Mutating a minibinder against an HTH marR-type domain

The target was an HTH marR-type domain-containing protein from Alphaproteobacteria.

Target sequence: MSNGSAFRNAVLSGTFTYTPRPDPVPADLRMSWGLAVLLLALLYSKGKKSNFQKLQFLAHSVRLPEGREEVRGLLAGQYRPSEVSVRVEPSLNRAVSLAYGLKLVKIERGVSVTLTDSGKTTAEAIAKAGDLLEEELKFLREVAPRVTDILMKRVWRLEDLI

Starting binder sequence: SEEEERSEIIATALLFALKLAKKNEDDDEEEEAAAEILRLFASMSLEEAKEAVKELKKNGPKNLKEAKKHVEETVKKMQ

The predicted pose of the binder on its target:
Amino acid sequence: MSNGSAFRNAVLSGTFTYTPRPDPVPADLRMSWGLAVLLLALLYSKGKKSNFQKLQFLAHSVRLPEGREEVRGLLAGQYRPSEVSVRVEPSLNRAVSLAYGLKLVKIERGVSVTLTDSGKTTAEAIAKAGDLLEEELKFLREVAPRVTDILMKRVWRLEDLI
Amino acid sequence: SEEEERSEIIATALLFALKLAKKNEDDDEEEEAAAEILRLFASMSLEEAKEAVKELKKNGPKNLKEAKKHVEETVKKMQ
């Protein structure tokens, strides 16, 4: 190539612009995965009830093995809340909306999410479905009952400062 | 009970959608198809829902848009 970088970049950028979408959306960011995770998180929460802060924390944390182990370490006292990385998962908000429309959850005071009887039965059936969500189920069963509002204040407030 | 059976079918449909979503990584239309499939299963008769699940397993659609089409065709055929 006689005219190196500029020519090569022009050719590559042409190819690049031919692809209208960015990298594929991972399955764990899809509405269907978000719905399953939501139902399982609620199933293992006290009273089959939770709030958006806890649910967002759980949905983010369950996504990858590293996140799951980070949270287990947090609960075991190995980390401070400031050392844990969390992000809001937009797919969870869509999943809550879908679950509400399907009458699997009810939403109170705009922030409290509770399984209905149908939601509980659906969540239990998902939990029995073998190994498709094995790691997510194991994590949520262990962790959901241990996530407290005090912990959420420390995790989310420290992230807001950064 | 009928309520329990319907809830189990919704769970089955959701798990089916998860499997297809992993195969078809980047498509906003696939997410909408998943939502539509679940709404269809929630609104159809229990007999239609059972048949639709059976047909989905038999036909093995490649993506959620195909799965939705099969579900709609099953309901139409049973009417």

All structures and effects on binding were computed, not measured, and reflect a model's assessment of the interface.

The first step changed binder Lys22 to Arg. The lysine, on helix 1, only grazed target Ala27 and Leu132. The mutation was predicted to strengthen binding and entered the baseline, the best design so far. Arginine hydrogen-bonded to the backbone of target Leu132 and formed a salt bridge with Glu136, probably because its broad guanidinium group could serve both partners. Binder Asp26 also gained a salt bridge with target Arg30.

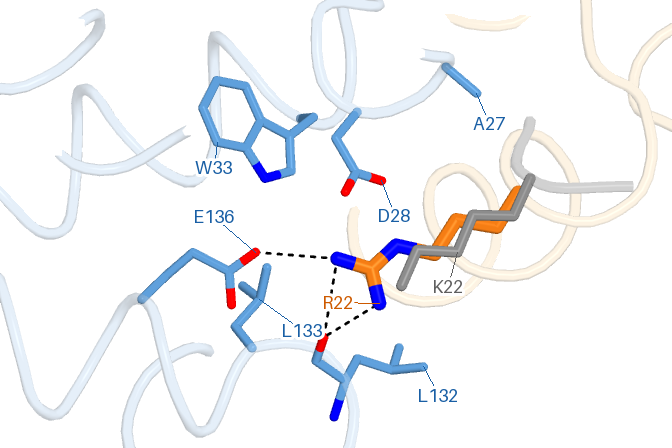
Lys22 to Arg near target Leu132 and Glu136, with the old side chain gray, the new one orange and target residues blue. Each close-up shows one of several predicted models, with close polar atoms joined by dashes; the description keeps to bonds found in a majority of the models.

Next came binder Ala21 to Gly, where the alanine lightly touched target Ser32. A predicted loss followed, so alanine stayed. Glycine only brushed target Arg30, and its flexibility may have destabilized helix 1.

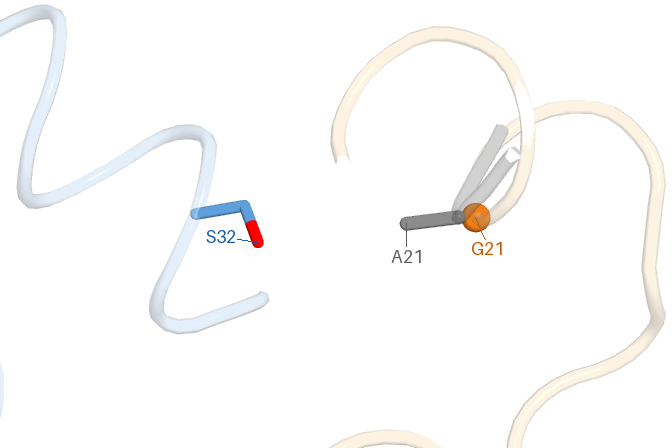
Ala21 to Gly beside target Ser32.

On binder helix 2, Ala34 to Gln altered a residue with no consistent target contact. This was expected to reduce affinity and was discarded. Glutamine lay against target Met31 and Ser32 and hydrogen-bonded to the serine, but binder Asp26 lost its salt bridge with target Arg30. The new contacts may have come at the expense of the surrounding fit.

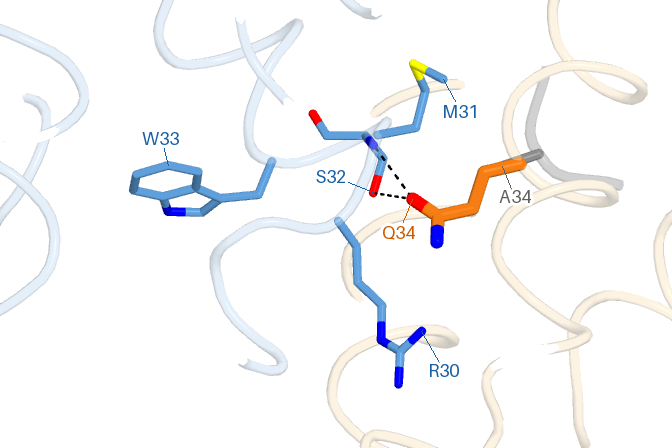
Ala34 to Gln with target Arg30, Met31 and Ser32.

Binder Ala42 to Leu enlarged a side chain that just reached target Leu102. The predicted loss was large, and the baseline stood. The binder could no longer be placed reliably, leaving no contacts to explain the result.

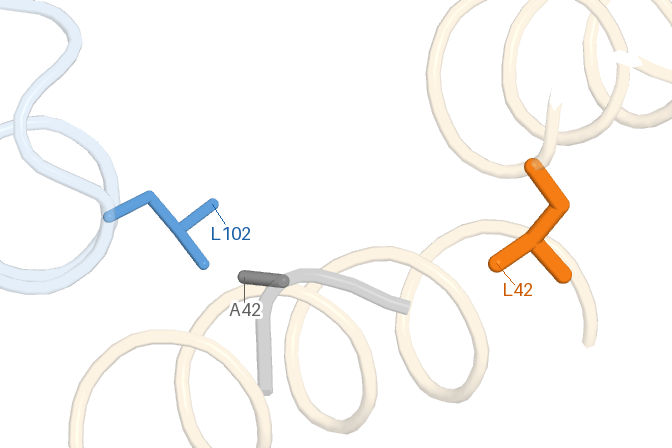
Ala42 to Leu, overlaid on the earlier pose beside target Leu102.

The following step combined binder Glu25 to Asp with Glu31 to Thr. Glu25 skimmed target Arg30, while Glu31 rested against target Arg30 and Met31 and hydrogen-bonded to the latter's backbone. The pair was predicted to weaken binding and was dropped. Asp25 made no lasting contact, and Thr31 had only a backbone hydrogen bond to target Asp28. Binder Glu30 approached that same negative residue, and binder Asp26 lost its salt bridge. Repulsion and lost contacts probably contributed, though neither mutation could be blamed individually.

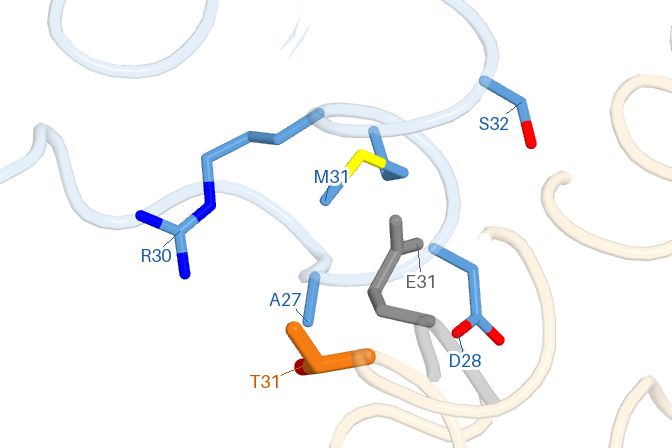
Glu31 to Thr with target Asp28, Arg30 and Met31.

Binder Arg39 to Met replaced a residue lying against target Leu98. Affinity was expected to fall sharply, so arginine remained. No dependable binding arrangement emerged, and the cause was unclear.

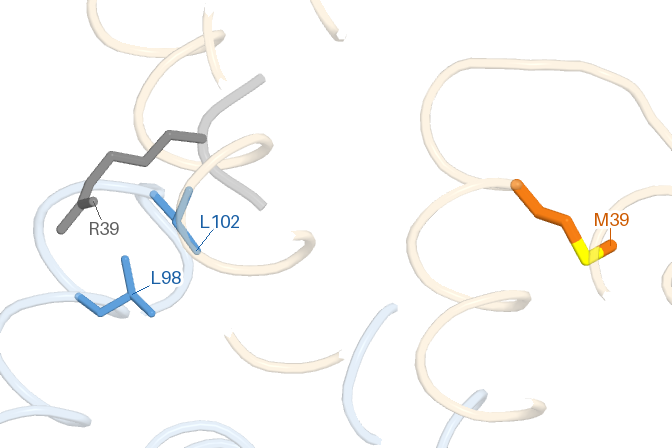
Arg39 to Met, overlaid on the earlier pose near target Leu98 and Leu102.

Back on helix 1, binder Leu18 to Ser changed a residue nestled among target Ser32, Trp33, Leu132 and Leu133. The result was a predicted loss, and the mutation was set aside. Serine hydrogen-bonded to the backbone of target Ser32 but gave up the leucine's packing, and binder Leu15 lost contact with target Ala129 and Leu132. A small polar group apparently could not replace nonpolar bulk here.

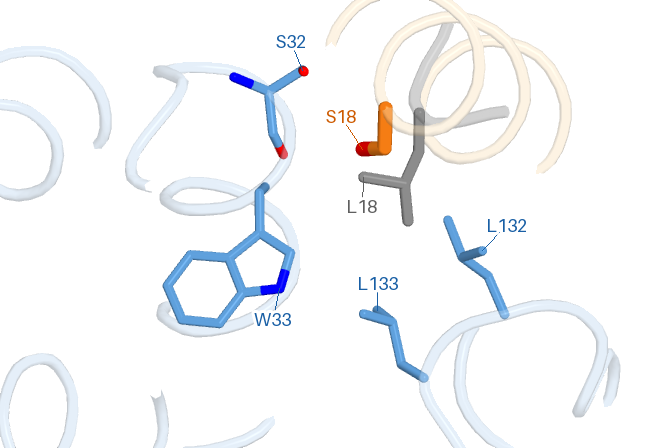
Leu18 to Ser among target Ser32, Trp33, Leu132 and Leu133.

Binder Asp28 to Glu lengthened a helix 2 residue that had no stable contact with the target. It brought a predicted gain and joined Arg22 in the baseline. Glutamate made no stable contact either, so the interface offered no explanation, although its greater preference for helices may have helped.

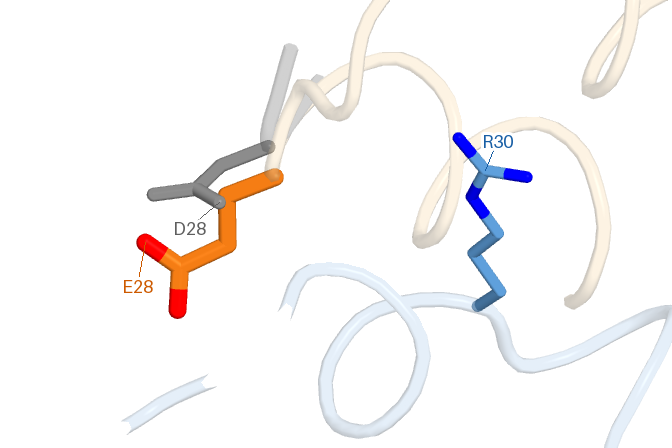
Binder Asp28 to Glu near target Arg30.

The next mutation was binder Ala35 to Ile, where alanine sat against target Leu98. It was predicted to weaken binding greatly and was not kept. The binder's placement became uncertain, so no contacts could account for the loss. A branched side chain may have been awkward to accommodate.

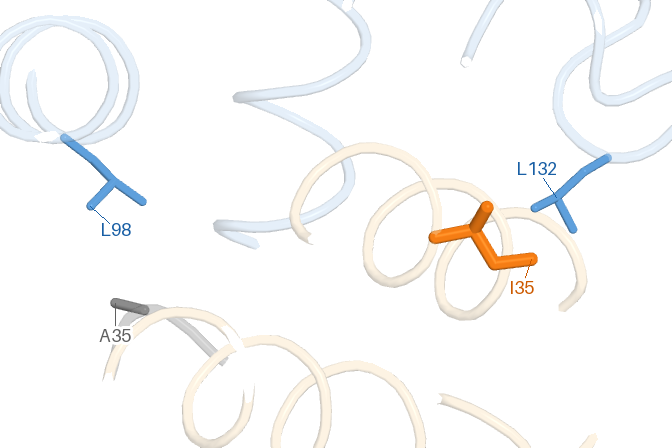
Ala35 to Ile, overlaid on the earlier pose with target Leu98 and Leu132.

Binder Ala35 to Ile was then paired with Glu31 to Asp. In the baseline, Ala35 met target Leu98, while Glu31 touched target Arg30 and hydrogen-bonded to the Met31 backbone. Together the mutations were expected to reduce affinity, and neither was adopted. Ile35 contacted target Met31 and Leu98, while Asp31 kept the glutamate's contacts and added packing against Met31. The loss was milder than with isoleucine alone, suggesting that the shorter acid helped accommodate it.

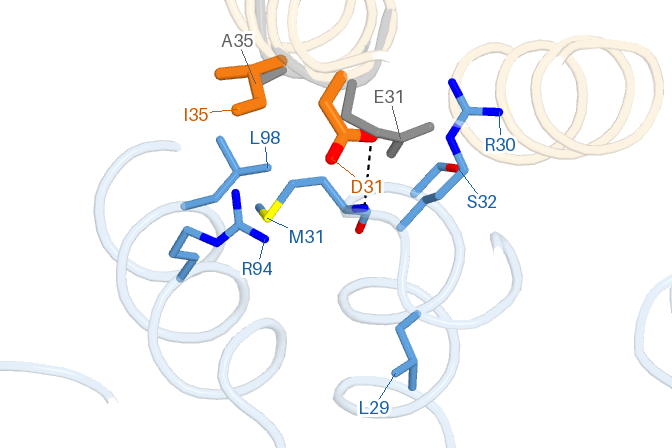
Glu31 to Asp and Ala35 to Ile with target Arg30, Met31 and Leu98.

Binder Leu15 to Val shortened a side chain spanning target Ile126, Ala129 and Leu132. A large predicted loss left the baseline unchanged. Valine no longer reached Ile126, and binder Leu18 lost contact with target Leu133. This patch seemed to need leucine's length as well as its nonpolar character.

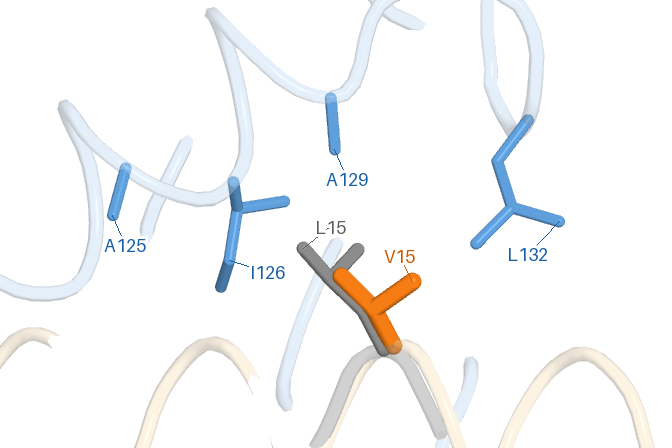
Leu15 to Val with target Ile126, Ala129 and Leu132.

At the adjacent position, binder Leu14 to Met replaced a residue fitted against target Ser32, Leu35 and Ala36. Binding was predicted to weaken markedly, so leucine stayed. Methionine kept target Leu35 and Ala36 and reached Leu39 and Ile126, but left Ser32. Its flexible, unbranched chain probably matched the site less well despite the added reach.

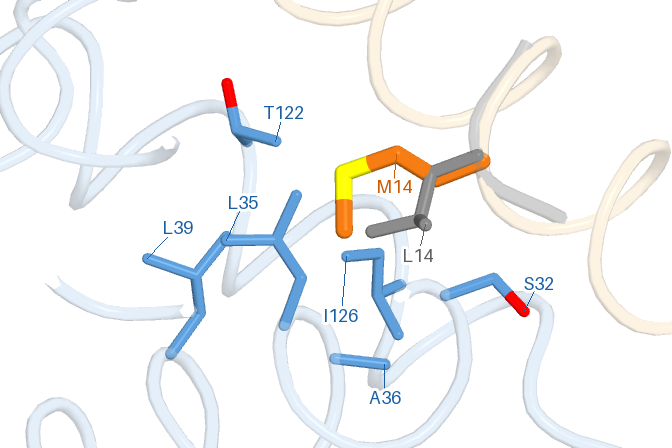
Leu14 to Met with target Ser32, Leu35, Ala36, Leu39 and Ile126.

Another step joined binder Leu18 to Ile with Asp26 to Gln. Leu18 contacted target Ser32, Trp33, Leu132 and Leu133, while Asp26, in the loop, lay against target Arg30 and formed a salt bridge with it. The combination was expected to enhance affinity, and both mutations entered the baseline. Ile18 kept the same partners, Gln26 touched Arg30 without a salt bridge, and binder Glu31 gained contact with target Val25. Packing may have improved, but neither mutation was tested alone.

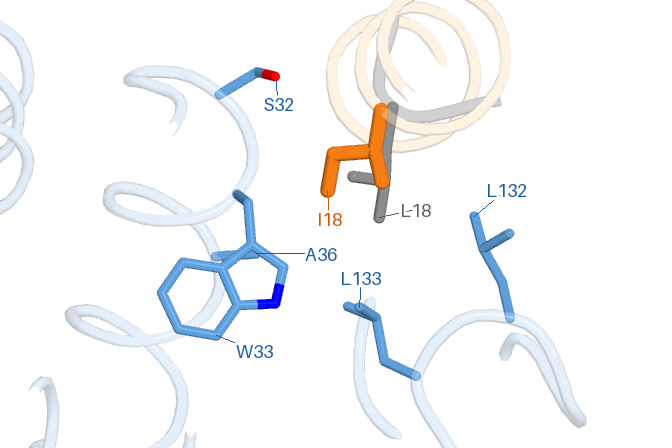
Leu18 to Ile among target Ser32, Trp33, Leu132 and Leu133.

Binder Gln26 to Glu put a negative charge back on the residue touching target Arg30. Predicted binding was essentially unchanged, and glutamine was retained. Glutamate restored the salt bridge but sat near the negative target Asp28, and binder Glu31 lost contact with target Val25. These effects plausibly cancelled.

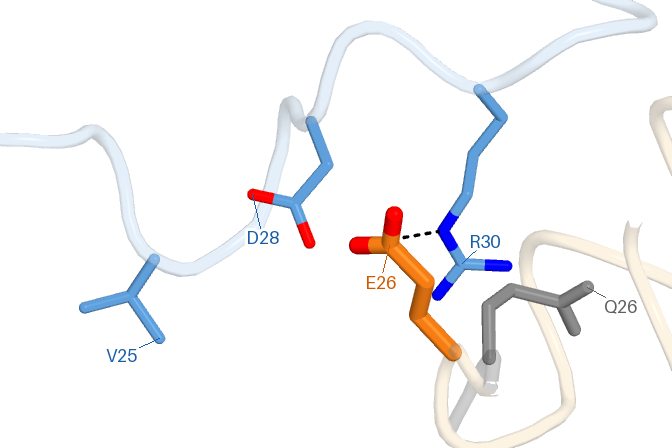
Gln26 to Glu with target Val25, Asp28 and Arg30.

Binder Ala42 to Glu revisited the alanine at the edge of target Leu102. Expected affinity held about level, so the baseline stood. Glutamate leaned on Leu102 and formed a salt bridge with target Lys103, perhaps only repaying the cost of shedding water. Its tolerance suggested that size alone had not caused the loss with leucine.

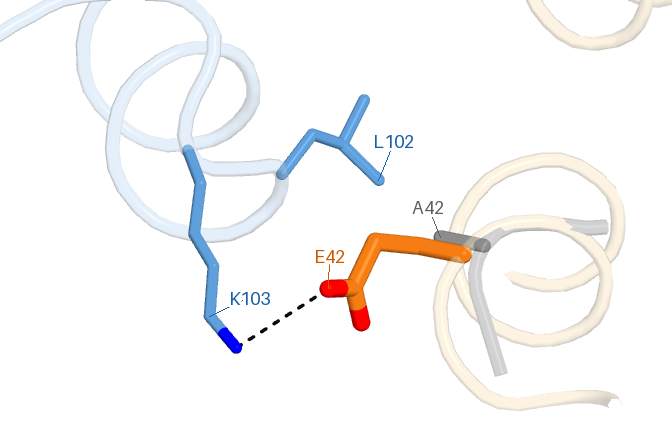
Ala42 to Glu beside target Leu102 and Lys103.

Binder Leu14 to Tyr placed an aromatic ring where leucine met target Ser32, Leu35 and Ala36. This was expected to reduce affinity greatly and was rejected. Tyrosine kept those partners, reached target Ile126 and hydrogen-bonded to the Ser32 and Ala36 backbones. However, binder Ser7 lost its hydrogen bonds to target Ser118 and Thr122, and binder Ala11 parted from target Ala125. The ring may have levered that end of helix 1 away.

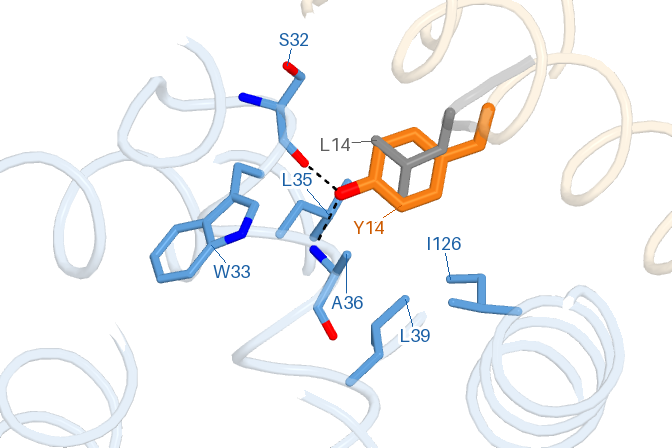
Leu14 to Tyr with target Ser32, Leu35, Ala36 and Ile126.

Binder Glu31 to Leu replaced the acid that touched target Val25 and Arg30 and hydrogen-bonded to the Met31 backbone. A predicted loss kept glutamate in place. Leucine contacted target Leu29 instead, and binder Asn24 lost its backbone hydrogen bond to target Arg30. The likely problem was that leucine's side chain could not accept a hydrogen bond.

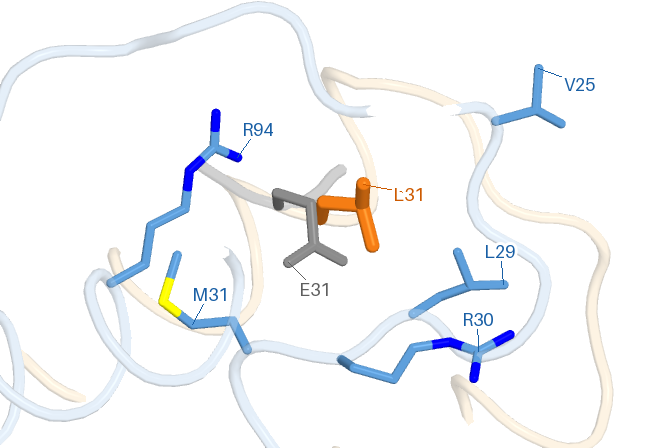
Glu31 to Leu with target Val25, Leu29, Arg30 and Met31.

Binder Glu31 to Asp was also tried alone, starting from the same contacts with target Val25, Arg30 and Met31. Little change in binding was predicted, and the baseline remained. Aspartate lost Val25 but touched Arg30 and Met31, kept the hydrogen bond to the Met31 backbone and formed a salt bridge with target Arg94. Either acid apparently served, which pointed to Ile35 as the source of the earlier paired loss.

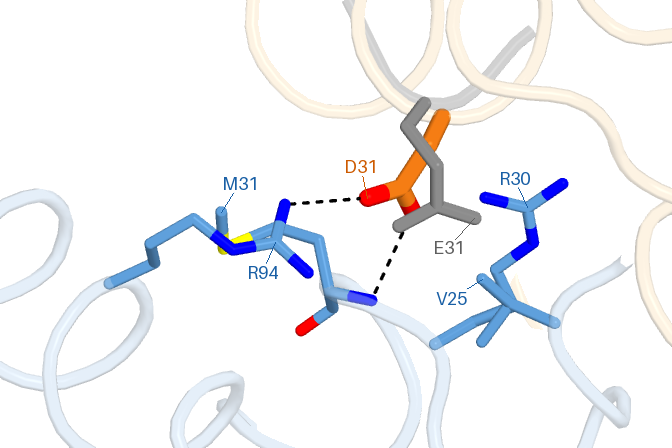
Glu31 to Asp with target Val25, Arg30, Met31 and Arg94.

The best design overall carried Leu18 to Ile, Lys22 to Arg, Asp26 to Gln and Asp28 to Glu. It was predicted to bind far more strongly than the starting binder, and its interface was modelled with confidence.

Final binder sequence: SEEEERSEIIATALLFAIKLARKNEQDEEEEEAAAEILRLFASMSLEEAKEAVKELKKNGPKNLKEAKKHVEETVKKMQ

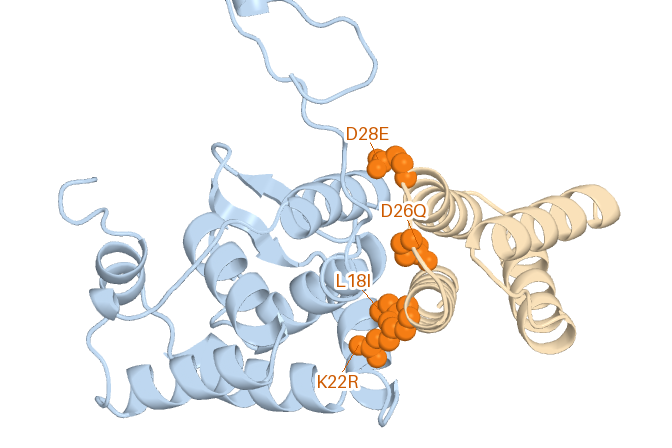
The final complex, with the target pale blue, the binder pale orange and the mutated side chains as orange spheres.

Against this target, the predictions favored closely fitting, branched nonpolar side chains on binder helix 1. Leu14 met target Ser32, Leu35 and Ala36, Leu15 met target Ile126, Ala129 and Leu132, and isoleucine or leucine at position 18 met target Trp33, Leu132 and Leu133. Polar contacts flanked this core, from binder Ser7 to target Ser118 and Thr122, and from binder Arg22 to target Glu136 and the Leu132 backbone.

Beyond that helix, the predictions favored an acid at binder position 31 to bond to the target Met31 backbone, and accepted glutamine or glutamate at position 26 beside target Arg30. They favored keeping binder Ala35 and Arg39 against target Leu98, and preferred glutamate at binder position 28 despite its lack of contact. They argued against reshaping Leu14, shortening Leu15, placing serine at 18 or glycine at 21, enlarging Ala34 or Ala35, and putting leucine at 42. Added hydrogen bonds brought no predicted gain when established contacts were lost along the way.